# Minibinder edits against a bacterial HEPN domain-containing protein

The target was a bacterial HEPN domain-containing protein, possibly a single domain of it.

Target sequence: MRAEAERWFRFAEEDLRVAALVFEEQIYTQTCFHAQQAVEKILKGLLVYQERLPPKTHALLYLWEQLSPNPLSDFKEEISLLNLFYAPTRYPDALPGSLPDGYPSKDIAEKALQWATAIYQRAQEYIKRSAIE

Its site combined a helical surface with a neighboring loop. The helices presented hydrophobic L81, L84, F85, I108 and W115 among charged residues such as E77, E78, D107 and K111. The loop included S98, L99, P100, D101 and Y103.

The starting design was an 83-residue minibinder: SNEKMTFTMKQARELMEQIVAKLRANGFTFTEDQKLMIRLVIIVSSGSTKDEIVEALGQLGSKLPPAKRERMVALIREVLDQQ

This is the structural model for those sequences.
């Protein structure tokens, strides 16, 4: 269980490293995708750490809701917004479903990376505190 | 104007809801992903002028026919003028 949670966190850290590298290369679609992927792995790692089977889903808010205790309780809005970047598949309803040319912007990718980094740091702090006790 | 607008996460959601409501009343419809994108643009535009925010939101309609995009931009500006 601890070893499995550590694997999730290692892969999440790798996604953050990729997101940061592609951000510097101005590839903002990949920045946002890897930021979202990091958070999915963080959430699954936390669930495994809490001795729960993570659901096979990409719905970040659903994973977030399963955490008890929830060390990410103040990140609900950020997690909801990050879920936008899971899949580029869009289904048109009324307005064009695809993103405009030039989106996600640099500012959007920067926020996604910042949010994913903060969530990772909070998860690491939670685990450190629990391991010391 | 040159005055900068700032938004908390709550204020960004509330402004997004007002914009969506105004646009729906005028014949636009939205997916949930499109609403989230409007909210995200508002969040990243915090610290910008009204004109810059209208431009950023207007770019979300860049693939609409020009007349429809101009109408969307005008409606967004009406909402921001009331803030």
């Amino acid at each position: 269980m601890r070893a499995e949670a550590e694997r999730w966190f290692r892969f999440a850290e790798e996604d953050l490293r990729v997101a940061a590298l592609v951000f510097e290369e101005q590839i903002y679609t990949q920045t946002c995708f890897h930021a979202q992927q990091a958070v999915e792995k963080i959430l699954k790692g936390l669930l495994v750490y809490q001795e729960r089977l993570p659901p096979k889903t990409h719905a970040l808010l659903y994973l977030w809701e399963q955490l008890s205790p929830n060390p990410l309780s103040d990140f609900k809005e950020e997690i909801s917004l990050l879920n936008l970047f899971y899949a580029p598949t869009r289904y048109p309803d009324a307005l064009p479903g695809s993103l405009p040319d030039g989106y996600p912007s640099k500012d959007i990718a920067e926020k996604a990376l910042q949010w994913a980094t903060a969530i990772y740091q909070r998860a690491q702090e939670y685990i450190k505190r629990s391991a010391i006790e | 104007s040159n005055e900068k607008m700032t938004f908390t996460m709550k204020q960004a959601r509330e402004l997004m809801e007002q914009i969506v409501a105004k646009l729906r009343a005028n014949g636009f419809t939205f997916t949930e992903d499109q609403k989230l994108m409007i909210r995200l643009v508002i969040i990243v535009s915090s610290g910008s002028t009204k004109d810059e925010i209208v431009e950023a939101l207007g770019q979300l309609g860049s693939k609409l026919p020009p007349a429809k995009r101009e109408r969307m931009v005008a409606l967004i500006r009406e909402v921001l003028d009331q803030q």

Binder helix 2 made most of the contacts. Each trial edited the best design so far, called the reference. All structures and binding effects were model predictions, and experiments might show otherwise.

Trial 1. For V44E and K63S, predicted binding deteriorated sharply relative to the reference. Binder V44, in helix 2, had rested against target D107, I108 and K111, while K63, in a binder loop, had formed a salt bridge with target D101. The variant could not be placed reliably, so its contacts were unknown. Adding an acid near D107 and removing a charge pair were both plausible costs.

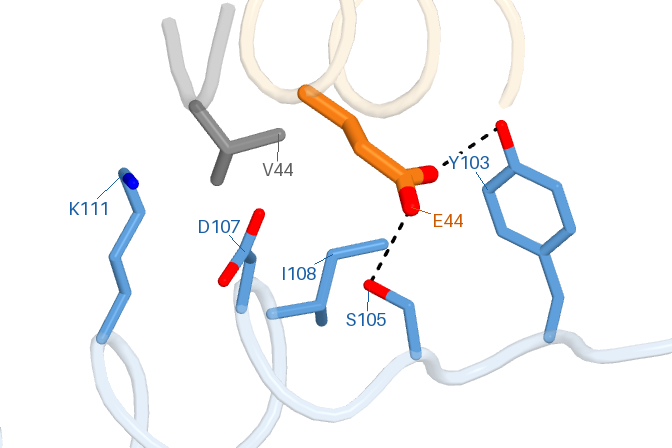
Binder edit V44E, with the old side chain gray, the new one orange, and target Y103, S105, D107, I108 and K111 blue. These views use one predicted model apiece and draw its polar contacts as dashes; only those that persist from model to model count as bonds in the text.

Trial 2. The binder bearing M9Q, M37N and A56T was predicted to engage the target less tightly than the reference did. In binder helix 2, N37 kept target L84 but traded methionine's packing on L99 and Y103 for a hydrogen bond to Y103. Binder Q9 only grazed target E77, where M9 had packed, and T56 made no lasting contact. The binder shifted and lost packing at R39, V41 and L60, perhaps more than one hydrogen bond could repay.

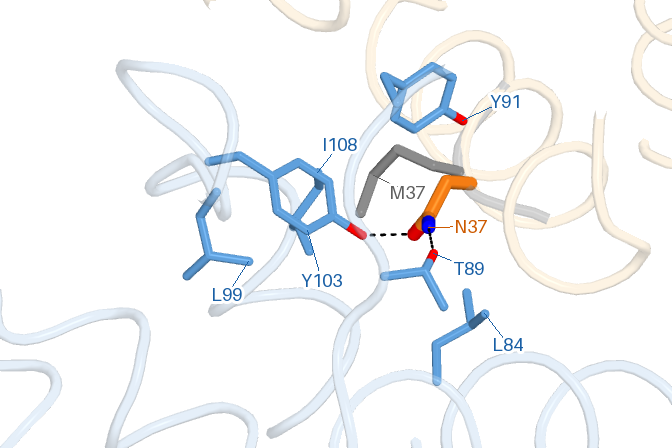
M37N with target L84, T89, Y91, L99, Y103 and I108.

Trial 3. Our model estimated that D33E and K63Y diminished binding. Either acid at binder position 33 lay against target L84. Binder Y63 settled on target G97, giving up lysine's salt bridge to D101, which seemed the likelier cause.

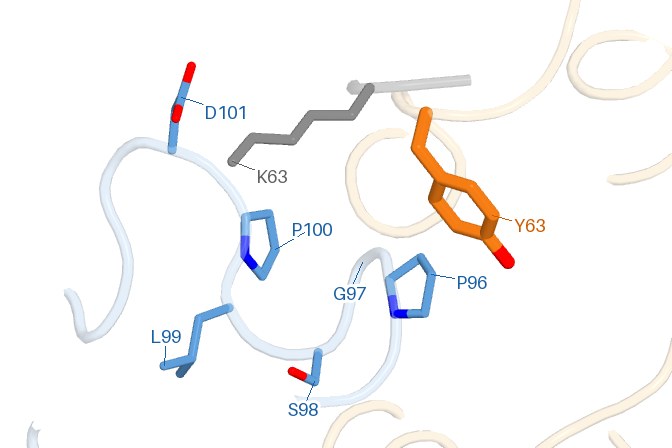
K63Y with target P96, G97, S98, L99, P100 and D101.

Trial 4. With K10E and L36K, predicted binding improved, and this design became the reference. In binder helix 2, K36 retained leucine's packing on target L81 and added a hydrogen bond to the S80 backbone. Lysine may have suited this spot because it has a long hydrocarbon stem and a polar tip. Binder M9 also gained target W115. Position 10 had no stable contact in either form, though its contribution was not isolated.

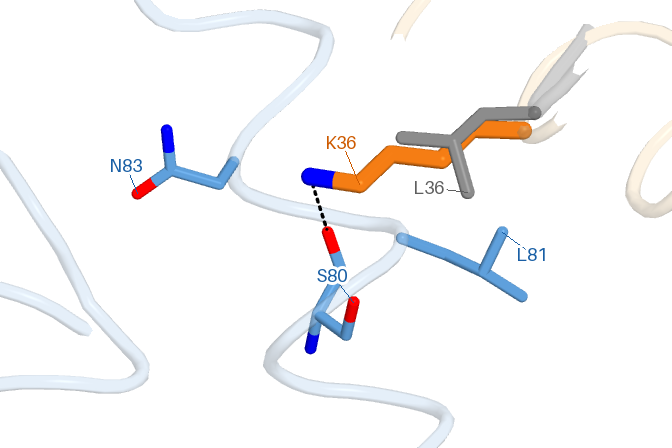
L36K with target S80, L81 and N83.

Trial 5. The variant with M9L, M37F and V44T behaved in the model as a severely compromised binder. In binder helix 1, L9 kept target E78 but lost E77 and W115. Binder F37 extended its contacts from target L84 to L99, Y103 and I108, and T44 kept valine's partners while bringing a hydroxyl among them. The extra packing apparently could not offset the loss at 9 or the polarity at 44, or the ring itself fitted poorly.

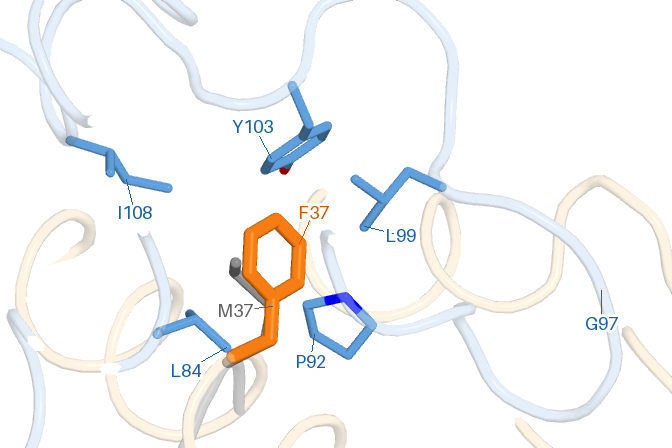
M37F with target L84, P92, G97, L99, Y103 and I108.

Trial 6. Relative to the reference, D33M, R39K and L60F made the design a much poorer predicted binder. Binder M33 still met target L84, and K39 preserved arginine's contacts with E77 and L81. In binder helix 3, F60 pressed on target P100, where leucine had only brushed P100 and Y103. Binder K36 lost its hydrogen bond, but these modest changes did not explain so large a drop.

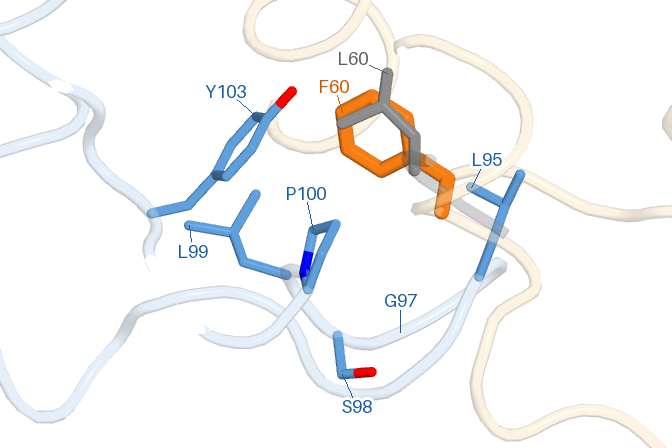
L60F with target L95, G97, S98, L99, P100 and Y103.

Trial 7. For R24E, S48K and Q59E, computed binding improved, and all three edits entered the reference. In a binder loop, K48 formed a salt bridge with target D107 where serine had made no lasting contact. Binder position 24 stayed off the interface, and E59 only skimmed target P100 and Y103. Elsewhere, binder K63 gained a hydrogen bond to target S98 as K36 lost its bond to S80. The new charge pair was a plausible, unisolated source of the gain.

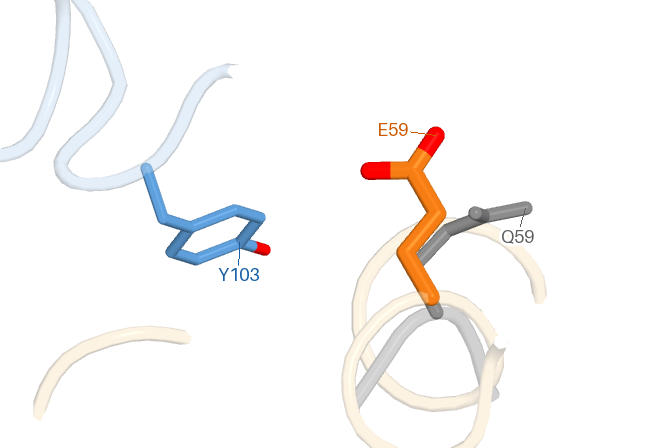
Q59E with target Y103.

Trial 8. The binder bearing K48L, E59Y, L64N and K68A was expected to engage the target less tightly than the reference did. Binder Y59 lay against target P100 and Y103 and hydrogen-bonded to the D101 backbone. However, binder L48 lost the bridge to target D107, and N64 loosened the contact with P96, while position 68 remained uninvolved. The losses seemed to outweigh tyrosine's additions.

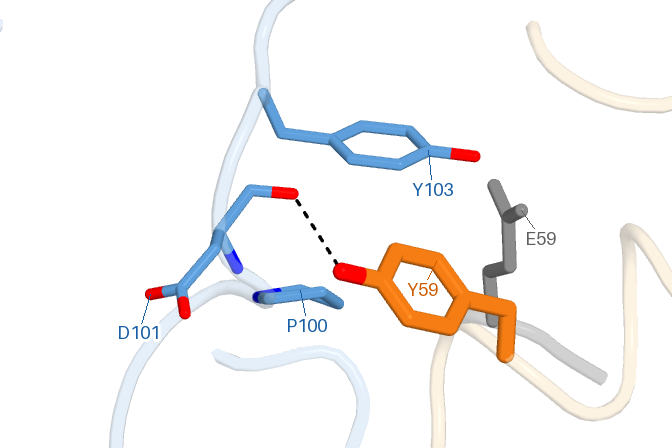
E59Y with target P100, D101 and Y103.

Trial 9. Our model estimated that V44I, K48S and E59S greatly diminished binding. Binder I44 kept target D107 and I108 but lost K111, S48 gave up the D107 salt bridge, and S59 touched the target loop only lightly. Isoleucine is just one carbon larger than valine, so the fit at 44 may have been tight, although the missing charge pair could also have mattered.

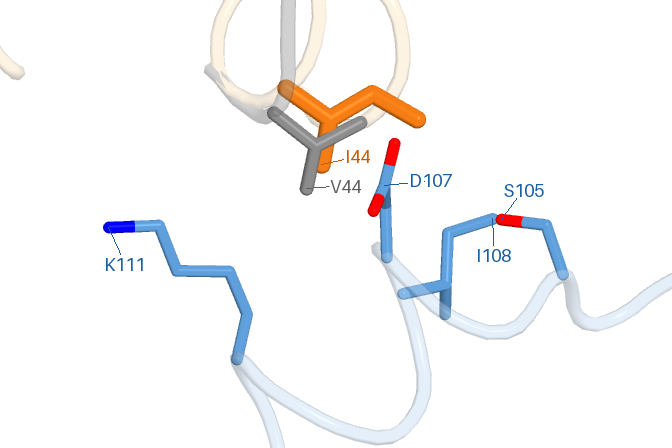
V44I with target S105, D107, I108 and K111.

Trial 10. With L40V, A56S and L60F, modelled binding weakened. From binder helix 2, L40 had reached target F85, I108 and W115. The shorter valine met L81 and I108 but neither aromatic ring, suggesting that this patch needed leucine's reach. Binder F60 also exchanged target Y103 for P100, while position 56 stayed in marginal contact with Y103.

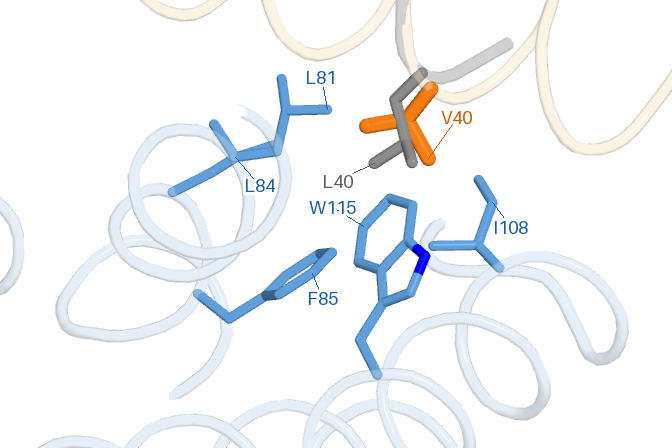
L40V with target L81, L84, F85, I108 and W115.

Trial 11. The variant with E59W and K63S behaved as a compromised binder in the prediction. Binder W59 turned glancing contacts with target P100 and Y103 into firm packing. Binder S63, however, lost lysine's salt bridge to target D101 and its hydrogen bonds to S98 and the L99 backbone. Aromatic packing apparently did not replace that polar network.

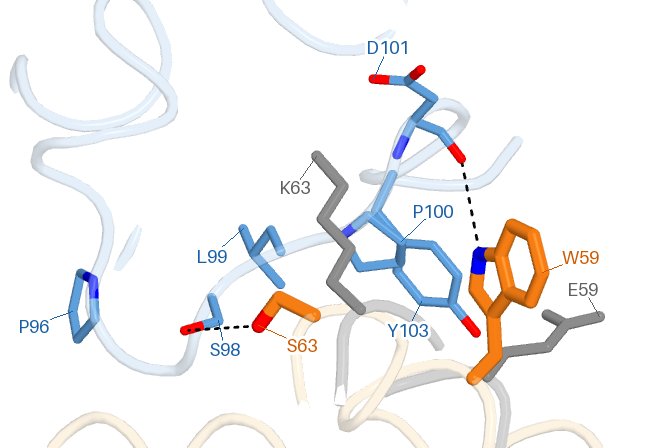
K63S and E59W with target P96, S98, L99, P100, D101 and Y103.

Trial 12. Relative to the reference, Q34R, I43E and L60R made the design a far poorer binder in the model. Binder R34 lost target L95, E43 only grazed the W115 ring that isoleucine had covered, and R60 left Y103 for P100 and D101. The binder moved, shedding contacts at M9, K36 and K63. Placing charges where side chains had met hydrophobic surfaces probably contributed.

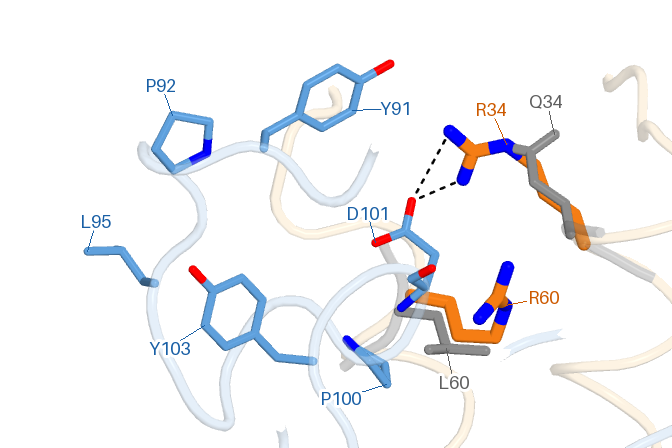
L60R and Q34R with target Y91, P92, L95, P100, D101 and Y103.

Trial 13. For M9L, M37Q, A56L and E59D, predicted binding deteriorated steeply. Binder L9 again lost target E77 and W115. Binder Q37 packed against target L84, L99 and Y103, where methionine's contacts had been faint, while L56 and D59 lost their light touch on Y103. The bridge from binder K48 to target D107 also disappeared, which together with the shorter reach at 9 may have driven the decline.

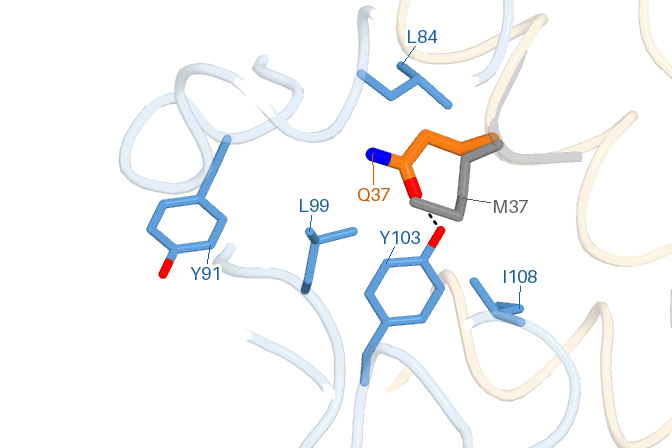
M37Q with target L84, Y91, L99, Y103 and I108.

Trial 14. The binder bearing R39F, I43A and S62A was predicted to engage the target about as tightly as the reference, which was retained. In binder helix 2, F39 lay across target E77 and L81, and R13 took over the salt bridge to E77. Binder A43 lost target W115, and A62 still only brushed P100. Gains around 39 may have balanced the loss at 43.

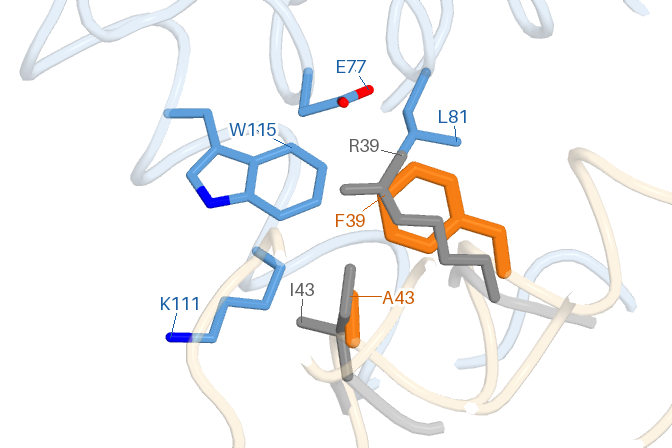
R39F and I43A with target E77, L81, K111 and W115.

Trial 15. Our model estimated that M37I and R39P strongly diminished binding. Binder I37 settled on target L84, one of methionine's faint contacts, but P39 lost E77 and scarcely reached L81. Although binder R13 again paired with target E77, I43 lost W115. Proline lacks a backbone amide hydrogen and may have distorted helix 2.

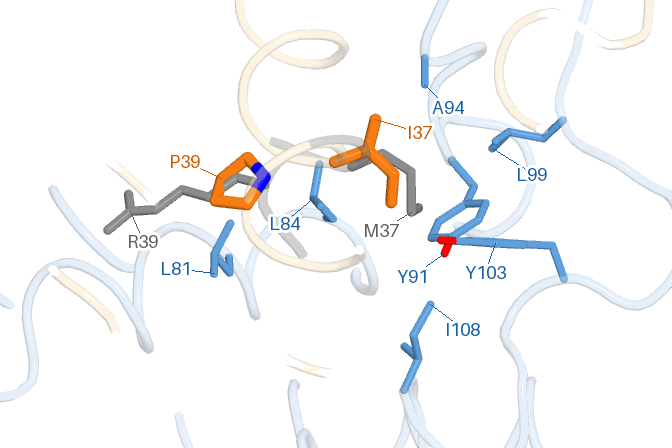
M37I and R39P with target L81, L84, Y91, A94, L99, Y103 and I108.

Trial 16. With K36I and E59M, computed binding weakened greatly. Binder I36 met target L81 and L84 just as lysine had, and M59 remained marginal, brushing P100 but no longer Y103. Binder R39 lost its packing on target E77, while other contacts appeared around P92, D93 and L95. The contacts offered no clear explanation for the size of the loss.

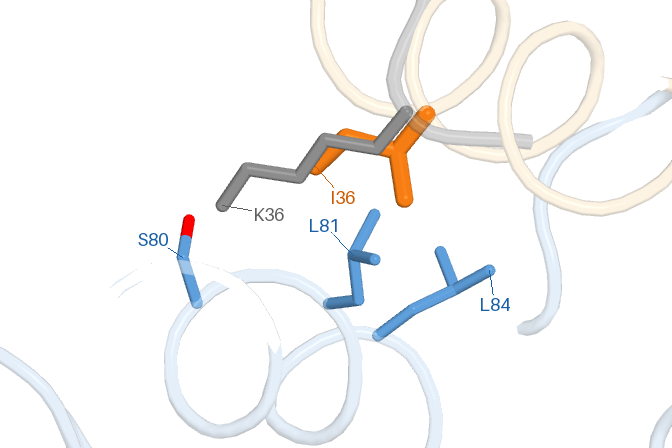
K36I with target S80, L81 and L84.

Trial 17. The variant with L15V, R39M, I42T and S45E behaved as an improved binder in the model and became the reference. Binder M39 packed against target E77 and L81, R13 supplied the E77 salt bridge in place of R39, and L40 gained L81. Binder positions 15 and 42 had no stable contact before or after, and E45 brought a like charge near target D107. Better packing around L81 may have outweighed that repulsion, but no edit was tested alone.

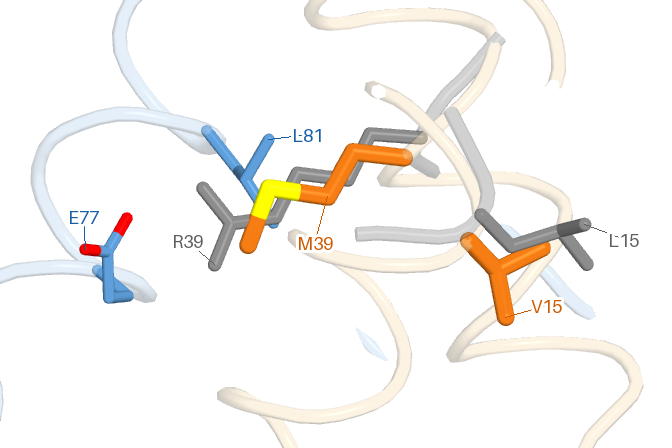
R39M and L15V with target E77 and L81.

Trial 18. Relative to the reference, R13L and S62F gave a roughly equivalent predicted binder, and neither edit was kept. In binder helix 1, L13 lost the salt bridge to target E77. In a binder loop, F62 spread over target S98, L99 and P100, where serine had hardly reached P100. The effects may have cancelled, or both may have been small.

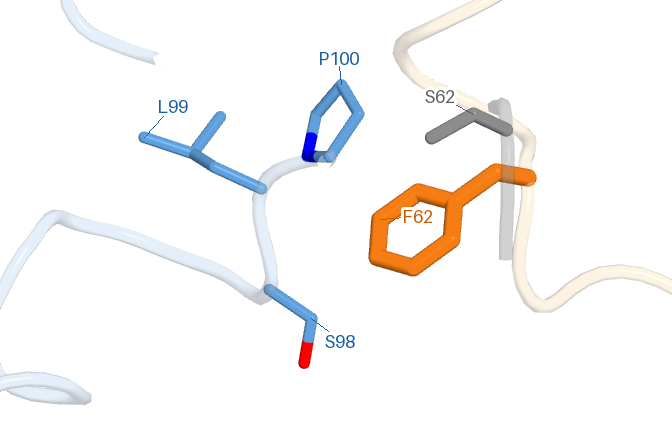
S62F with target S98, L99 and P100.

The best design came from trial 17 and was predicted to bind far better than the start, with a confidently modelled interface. It carried K10E, L15V, R24E, L36K, R39M, I42T, S45E, S48K and Q59E.

Final sequence: SNEKMTFTMEQAREVMEQIVAKLEANGFTFTEDQKKMIMLVTIVESGKTKDEIVEALGELGSKLPPAKRERMVALIREVLDQQ

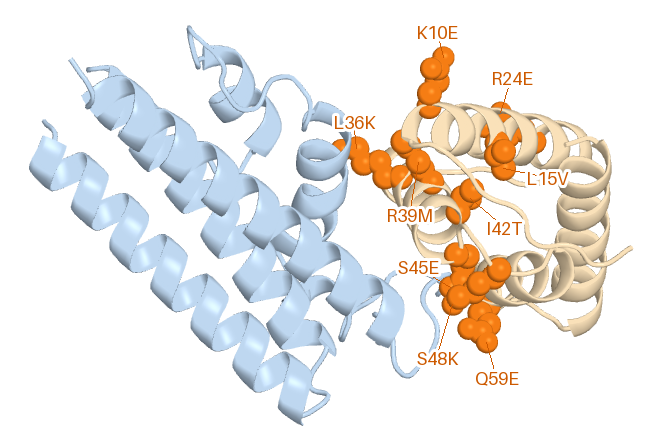
The whole final complex, with the target pale blue, the binder pale orange, and side chains that differ from the start as orange spheres.

The predictions favored a hydrophobic face on binder helix 2, though edits always came in groups and each preference was therefore an inference. That face placed leucine at 40 against target L81, F85, I108 and W115, and valine at 44 against D107, I108 and K111. It added methionine at 37 on target L99, methionine at 39 on E77 and L81, and isoleucine at 43 on W115. From the other binder helices, the long M9 reached target E77, E78 and W115, and L60 covered Y103.

Around this face, the predictions favored long basic side chains: binder K48 for target D107, K63 for D101 and the nearby backbone, and R13 for E77, with K36 lying along L81 and L84. They disfavored designs that replaced binder M9, M37, V44 or L60, shortened L40, removed the lysines at 36, 48 or 63, or put proline at 39 or an acid at 43. Extra aromatic contacts with the target loop brought no net predicted gain when a salt bridge was lost alongside them.